Interviewer: The target is the core-binding domain of the tyrosine recombinase XerS from Lactococcus lactis subsp. cremoris: VMPPYVLEYYQSKLTIPYSLNTLYEYLKEYERFFSWLVDSGVADVDKITDVSLSVLENLTKRDLESFILYLRERPRLNTHSTRYGVSQTTINRTLSALSSLYKYLT

The starting nanobody is: EVQLVESGGGLVQPGGSLTLSCAASGSISDASIVAWYRQAPGKKRELVAEIFSGGGTYYMDSVKGRFTISRDNAKNSVYLQMNSLRAEDTAVYYCAAIELEGFGITSQHWGQGTLVTVSS

The predicted pose of the binder on its target:
């Protein structure tokens, strides 16, 4: 349930010796990122599947910084904790996943 | 090539204030994120506060309302104003500067740290 170009990226990674656990973790990071694009209004669409490549091409440094700040401020979902943010390890994984996707698309 | 030097640490009583400074030898204006981390003895290094090049800020829960991060690109420095200090704020404080290109980290620099001790 991702935009077509993300599915294309995923299929391209299945043809090289990538860890399936790594690909699964990256898809989770992509879902988080695309949900933010819709929820924040950076992508003017209702569904993550409708986010066009032009949205990704036109992202600014400010947009990326806003996303990272969003990750810092997210409540922990699986504990319903009032604590904010995700670990630095999670931030690094998110950036690695997005970097890999962007390299494929460009 | 970029070196970061922290200063302003010291001994302070509970309820007191300190201002930490992070001075860079190169241009800090290129850093996407400048952050303060701290490490207490026997504990893992933890993110305290960060400031983005666009001016956004983040603070860990335990310091919100007490600490303020600020950035002065003309002085090539980042500051951490620490108010209402508590014993649990005792740690070595580290400054870090991170440059991003797209989603990739192109550089990451750390200072040597400055000790803050909050003790009666």
């Amino acid at each position: 349930v991702m935009p077509p170009y993300v599915l294309e990226y995923y299929q391209s990674k299945l043809t090289i010796p990538y860890s399936l656990n790594t690909l699964y973790e990256y898809l989770k990071e992509y879902e988080r990122f695309f949900s933010w694009l819709v929820d924040s209004g950076v992508a003017d669409v209702d569904k993550i599947t409708d986010v066009s490549l032009s949205v990704l091409e036109n992202l600014t440094k400010r947009d990326l910084e806003s996303f990272i700040l969003y990750l810092r401020e997210r409540p922990r979902l699986n504990t319903h904790s009032t604590r904010y943010g995700v670990s630095q390890t999670t931030i690094n994984r998110t950036l690695s996943a997005l970097s890999s996707l962007y390299k494929y698309l460009t | 090539e970029v070196q970061l030097v922290e200063s302003g640490g010291g001994l302070v009583q509970p309820g007191g204030s300190l201002t930490l400074s992070c001075a860079a030898s190169g241009s800090i204006s290129d850093a996407s994120i400048v952050a303060w981390y701290r490490q207490a003895p026997g504990k893992k290094r933890e993110l305290v506060a960060e400031i983005f090049s666009g001016g956004g800020t983040y603070y860990m829960d335990s310091v919100k309302g007490r600490f303020t991060i600020s950035r002065d690109n003309a002085k090539n420095s980042v500051y951490l104003q620490m108010n209402s200090l508590r014993a649990e704020d005792t740690a070595v404080y580290y400054c870090a500067a991170i440059e991003l290109e797209g989603f990739g980290i192109t550089s990451q620099h750390w200072g040597q740290g400055t000790l803050v001790t909050v003790s009666s």

How does it sit?

Designer: The model finds no convincing placement for it. All structures and outcomes here are predictions, with no measurements behind them. Numbering runs sequentially along each chain, not by an antibody scheme, and every substitution is in the nanobody.

Interviewer: The first round changes alanine 31 to serine in CDR1 and glycine 102 to phenylalanine in CDR3. What happens?

Designer: It scores just as poorly as the start, which stays the parent, meaning the best design so far. Adding a hydroxyl and an aromatic ring leaves the placement unresolved.

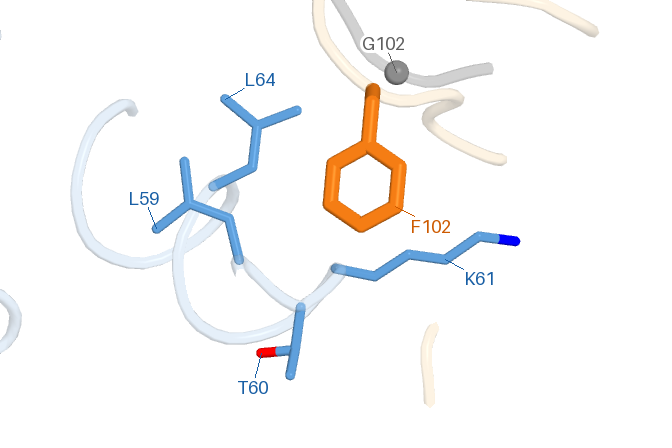
Glycine 102 to phenylalanine, old in gray and new in orange, with target Leu59, Lys61 and Leu64 in blue. Throughout, dashed lines are the polar contacts of just the one model drawn; the discussion ignores those that don't recur across predictions.

Interviewer: What about serine 32 to aspartate, glycine 54 to serine and leucine 100 to isoleucine, one in each CDR?

Designer: The score is equally poor, so the parent stays. There is still no dependable interface to interpret.

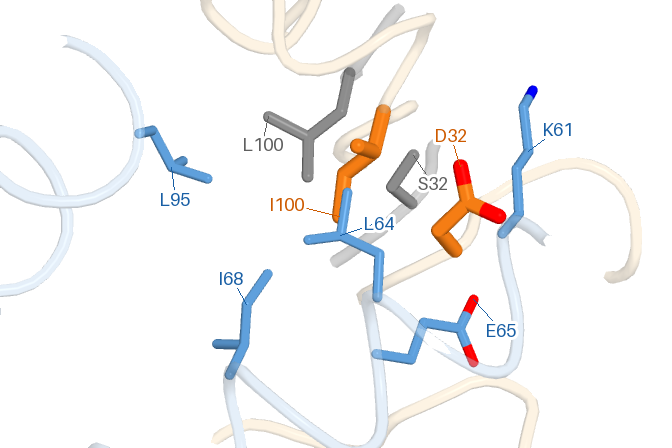
Serine 32 to aspartate and leucine 100 to isoleucine, with target Leu64, Glu65 and Ile68.

Interviewer: And phenylalanine 52 to tyrosine in CDR2, with phenylalanine 103 to valine in CDR3?

Designer: That scores above the parent and replaces it. The nanobody now settles against the target's helices. Its Tyr52 lies against target Glu65, Ile68 and Leu69, while its Val103 meets target Leu98 and Tyr102. Both patches offer nonpolar surface suited to these side chains, though this round cannot divide the credit.

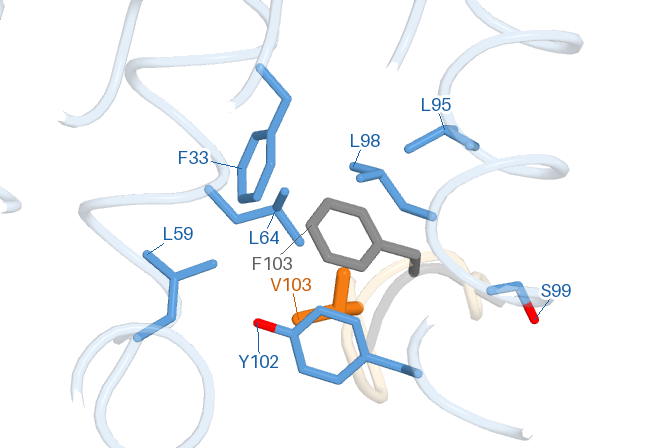
Phenylalanine 103 to valine, with target Leu64, Leu98 and Tyr102.

Interviewer: Next come serine 32 to asparagine and tyrosine 52 to phenylalanine.

Designer: The score is about level, and the parent is kept. Asn32 hydrogen-bonds to target Glu65 as serine does, and Phe52 covers the same residues as tyrosine. The binder's Gly54 backbone gains a hydrogen bond to Glu65, and its Val103 takes over from Leu100 against target Leu64. The tyrosine hydroxyl looks dispensable, which suggests that valine matters more in the previous gain.

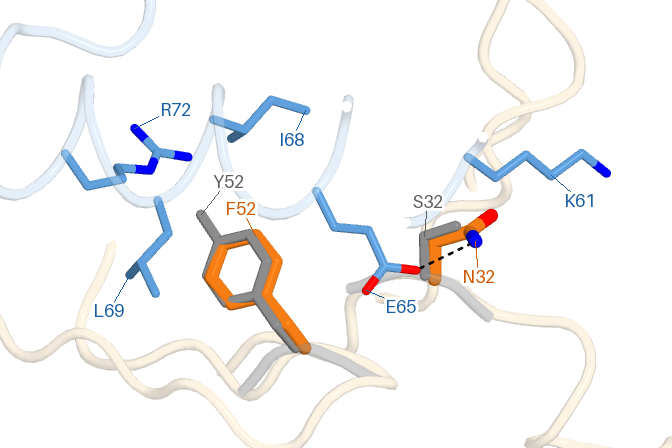
Tyrosine 52 to phenylalanine and serine 32 to asparagine, with target Glu65, Ile68 and Leu69.

Interviewer: Suppose serine 32 to asparagine and tyrosine 52 to phenylalanine come with glycine 54 to serine.

Designer: Again it roughly ties with the parent, which stays. Positions 32 and 52 keep their partners. Where glycine only grazes target Arg62 and Glu65, Ser54 rests against the arginine and hydrogen-bonds to the glutamate through its backbone. The binder's Asp61, Lys64 and Val103 also reach target Tyr84, Arg83 and Leu64, respectively. Extra contacts need not raise the score.

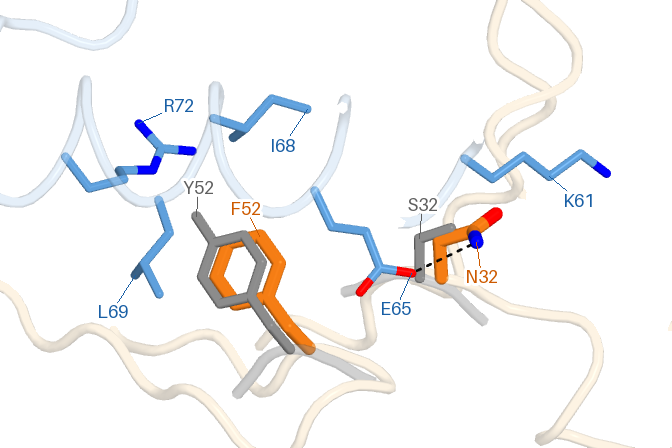
Tyrosine 52 to phenylalanine and serine 32 to asparagine, with target Lys61, Glu65 and Ile68.

Interviewer: Within CDR2, how do glutamate 50 to glutamine and threonine 57 to leucine fare?

Designer: The design is inferior by the score. In the parent, Glu50 forms a salt bridge with target Arg72, and Thr57 just brushes target Leu69 and Glu73. The variant has no reliable placement. Losing the negative charge is a plausible cause, although leucine may contribute.

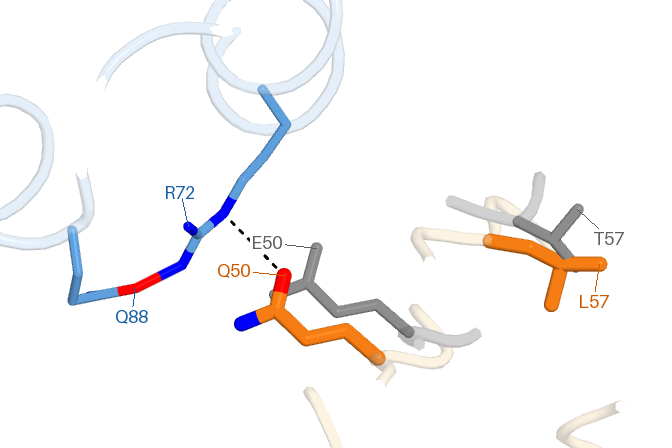
Glutamate 50 to glutamine and threonine 57 to leucine, with target Arg72 and Gln88.

Interviewer: And tyrosine 52 to phenylalanine with glycine 104 to methionine in CDR3?

Designer: By the model, that is less likely to bind, and its position becomes uncertain. The parent's Gly104 lightly touches target Leu64, Leu95 and Ser99. Since Phe52 is tolerated alongside Asn32, suspicion falls on methionine, whose long nonpolar side chain may not suit this spot.

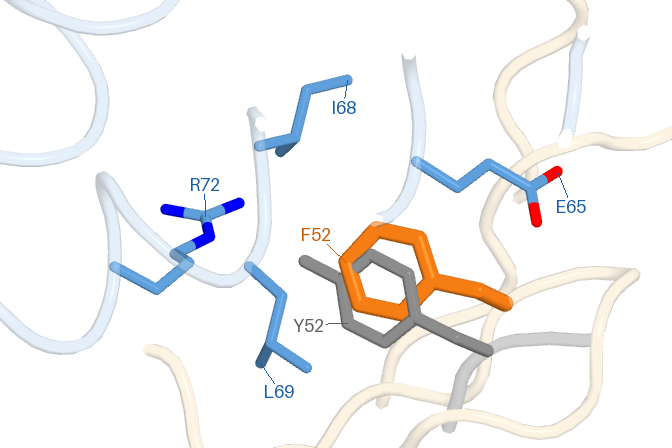
Tyrosine 52 to phenylalanine, with target Glu65, Ile68 and Leu69.

Interviewer: What of serine 32 to asparagine, tyrosine 52 to phenylalanine and glycine 104 to glutamate?

Designer: It scores slightly above the parent, and all three carry forward. The first two are neutral as a pair, which points to glutamate. Yet Glu104 only skims target Ser99 and Lys103, so the benefit may come from loose attraction to that lysine or from the accompanying shift in pose. The binder's Val103 gains target Leu64 and Ser99, its Gly54 backbone bonds to target Glu65, and its Leu100 eases off target Ile68.

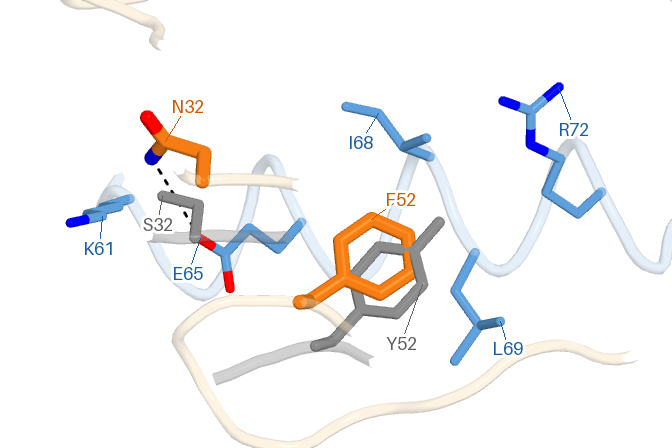
Tyrosine 52 to phenylalanine and serine 32 to asparagine, with target Glu65, Leu69 and Arg72.

Interviewer: Now take glutamate 50 to tyrosine, glycine 102 to tryptophan and valine 103 to glutamine.

Designer: That scores far below the new parent, with no trustworthy pose. It removes the charge paired with target Arg72, adds bulk where glycine grazes target Leu64, and puts a polar amide where valine meets a largely hydrophobic patch. Any of these could hurt.

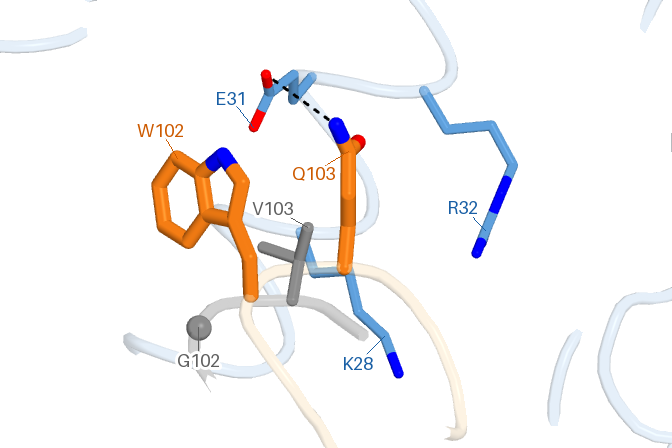
Valine 103 to glutamine and glycine 102 to tryptophan, with the old binder laid onto the new pose beside target Lys28, Glu31 and Arg32.

Interviewer: How about threonine 57 to valine and tyrosine 58 to leucine, both in CDR2?

Designer: The pair is far inferior by the score, and the model can no longer place it securely. The parent's Thr57 hardly reaches target Leu69, whereas its Tyr58 lies against target Arg72 and Glu73. Aromatic rings pair well with arginine, so losing the tyrosine is the likelier cause.

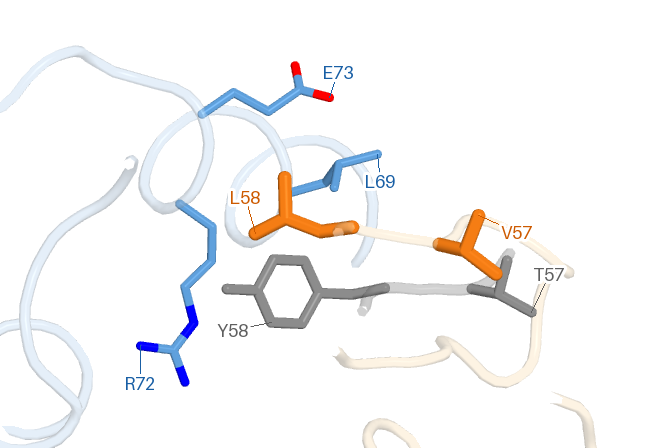
Tyrosine 58 to leucine and threonine 57 to valine, with target Leu69, Arg72 and Glu73.

Interviewer: And glutamate 50 to methionine with glutamate 104 to asparagine?

Designer: The model rates it far less likely to bind, and no clear pose emerges. One lost charge bridges to target Arg72 in the parent, and the other sits near target Lys103. Every neutral replacement of Glu50 so far accompanies a lost pose, though none comes alone.

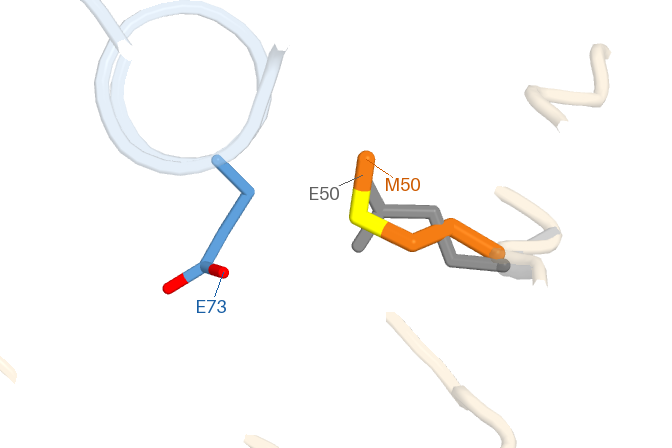
Glutamate 50 to methionine, with the old binder laid onto the new pose beside target Glu73.

Interviewer: What comes of valine 103 to phenylalanine and glutamate 104 to isoleucine?

Designer: It scores below the parent. Phe103 keeps target Leu64, Leu98 and Ser99 and adds Phe33 and Leu59, but loses Tyr102. Ile104 only brushes target Ser99 and offers Lys103 no charge. Either loss might outweigh the added packing.

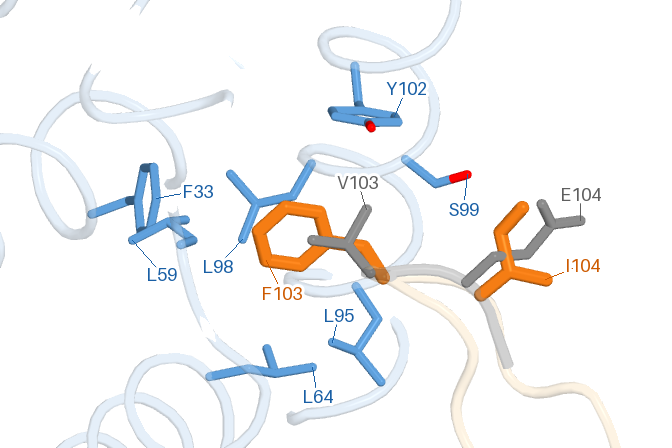
Valine 103 to phenylalanine and glutamate 104 to isoleucine, with target Phe33, Leu59, Leu98 and Ser99.

Interviewer: Then glutamate 50 to aspartate, serine 53 to aspartate and leucine 100 to phenylalanine?

Designer: That is inferior to the parent by the score. Asp50 keeps the bridge to target Arg72, Phe100 sits more snugly on target Leu64 and Ile68, and the binder's Ile105 gains target Asn92. In CDR2, however, Ser53's hydrogen bond to target Glu65 gives way to a like charge beside it, and the binder's Asn32 and Gly54 lose their bonds to that glutamate. Repulsion probably outweighs Asp53's new salt bridge with target Lys61.

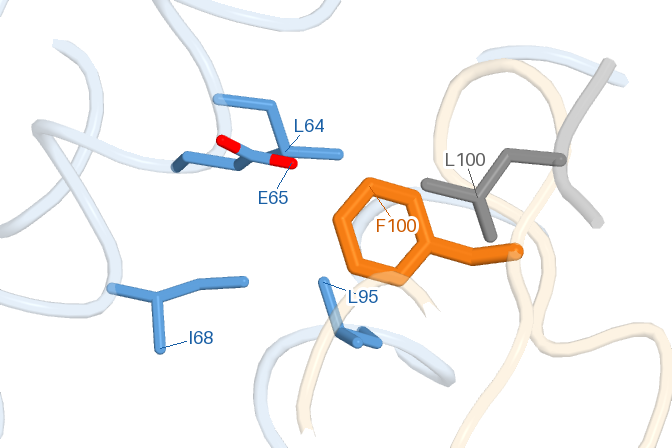
Leucine 100 to phenylalanine, with target Leu64, Glu65, Ile68 and Leu95.

Interviewer: And glycine 102 to arginine with valine 103 to tryptophan?

Designer: It scores far above the parent and takes its place. Trp103 keeps valine's partners, target Leu64, Leu98, Ser99 and Tyr102, and adds Phe33 and Phe67. Arg102 leans on target Tyr102, where glycine merely grazes target Leu64. The binder's Asn32 and Ser53 also gain contact with target Glu65. The broad indole plausibly fills the hydrophobic patch better, but its effect cannot be separated from arginine's.

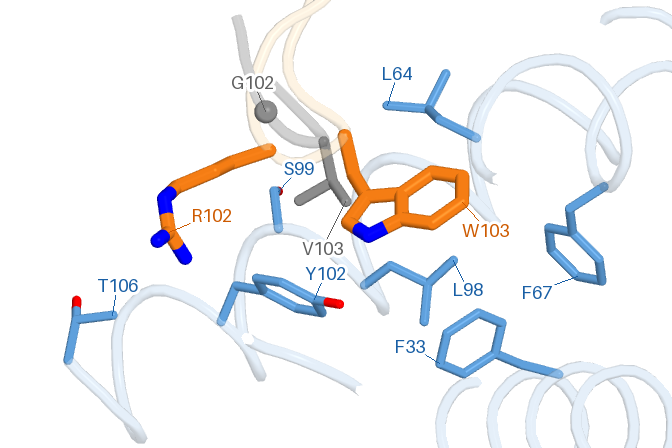
Valine 103 to tryptophan and glycine 102 to arginine, with target Phe33, Phe67, Leu98 and Tyr102.

Interviewer: Which design is best overall?

Designer: That one, which differs from the start by Asn32, Arg102, Trp103 and Glu104. It is far superior to the start by the score, with moderate confidence in its predicted interface: EVQLVESGGGLVQPGGSLTLSCAASGSISDANIVAWYRQAPGKKRELVAEIFSGGGTYYMDSVKGRFTISRDNAKNSVYLQMNSLRAEDTAVYYCAAIELERWEITSQHWGQGTLVTVSS

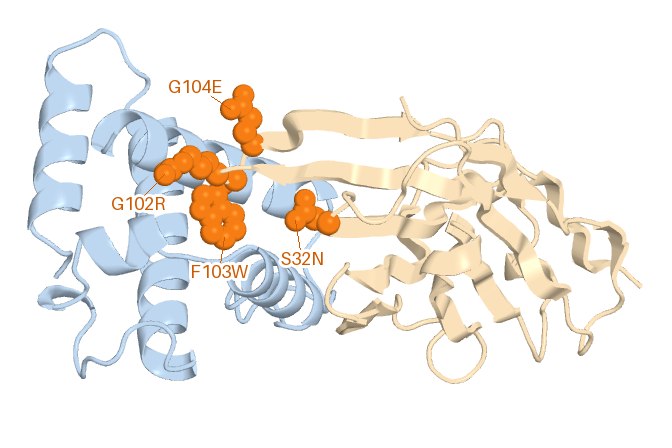
The whole final complex, with the target pale blue, the binder pale orange and side chains that differ from the start as orange spheres.

Interviewer: So what does this target want from a binder?

Designer: In CDR3, the predictions favor tryptophan at 103 against target Phe33, Leu64, Phe67 and Leu98. Beside it, they favor arginine at 102 against target Tyr102, and glutamate at 104, which ends up in a salt bridge with target Lys103.

Elsewhere, they favor an aromatic ring at 52 over target Ile68 and Leu69, and an acid at 50 with tyrosine at 58 around target Arg72. Target Glu65 is best met by neutral hydrogen-bond donors, here Asn32, Ser53 and the Gly54 backbone.

Since the substitutions come in groups, the warnings are inferences: avoid neutralizing the binder's position 50, removing the ring at 58, placing an acid at 53 or putting a bulky nonpolar side chain at 104.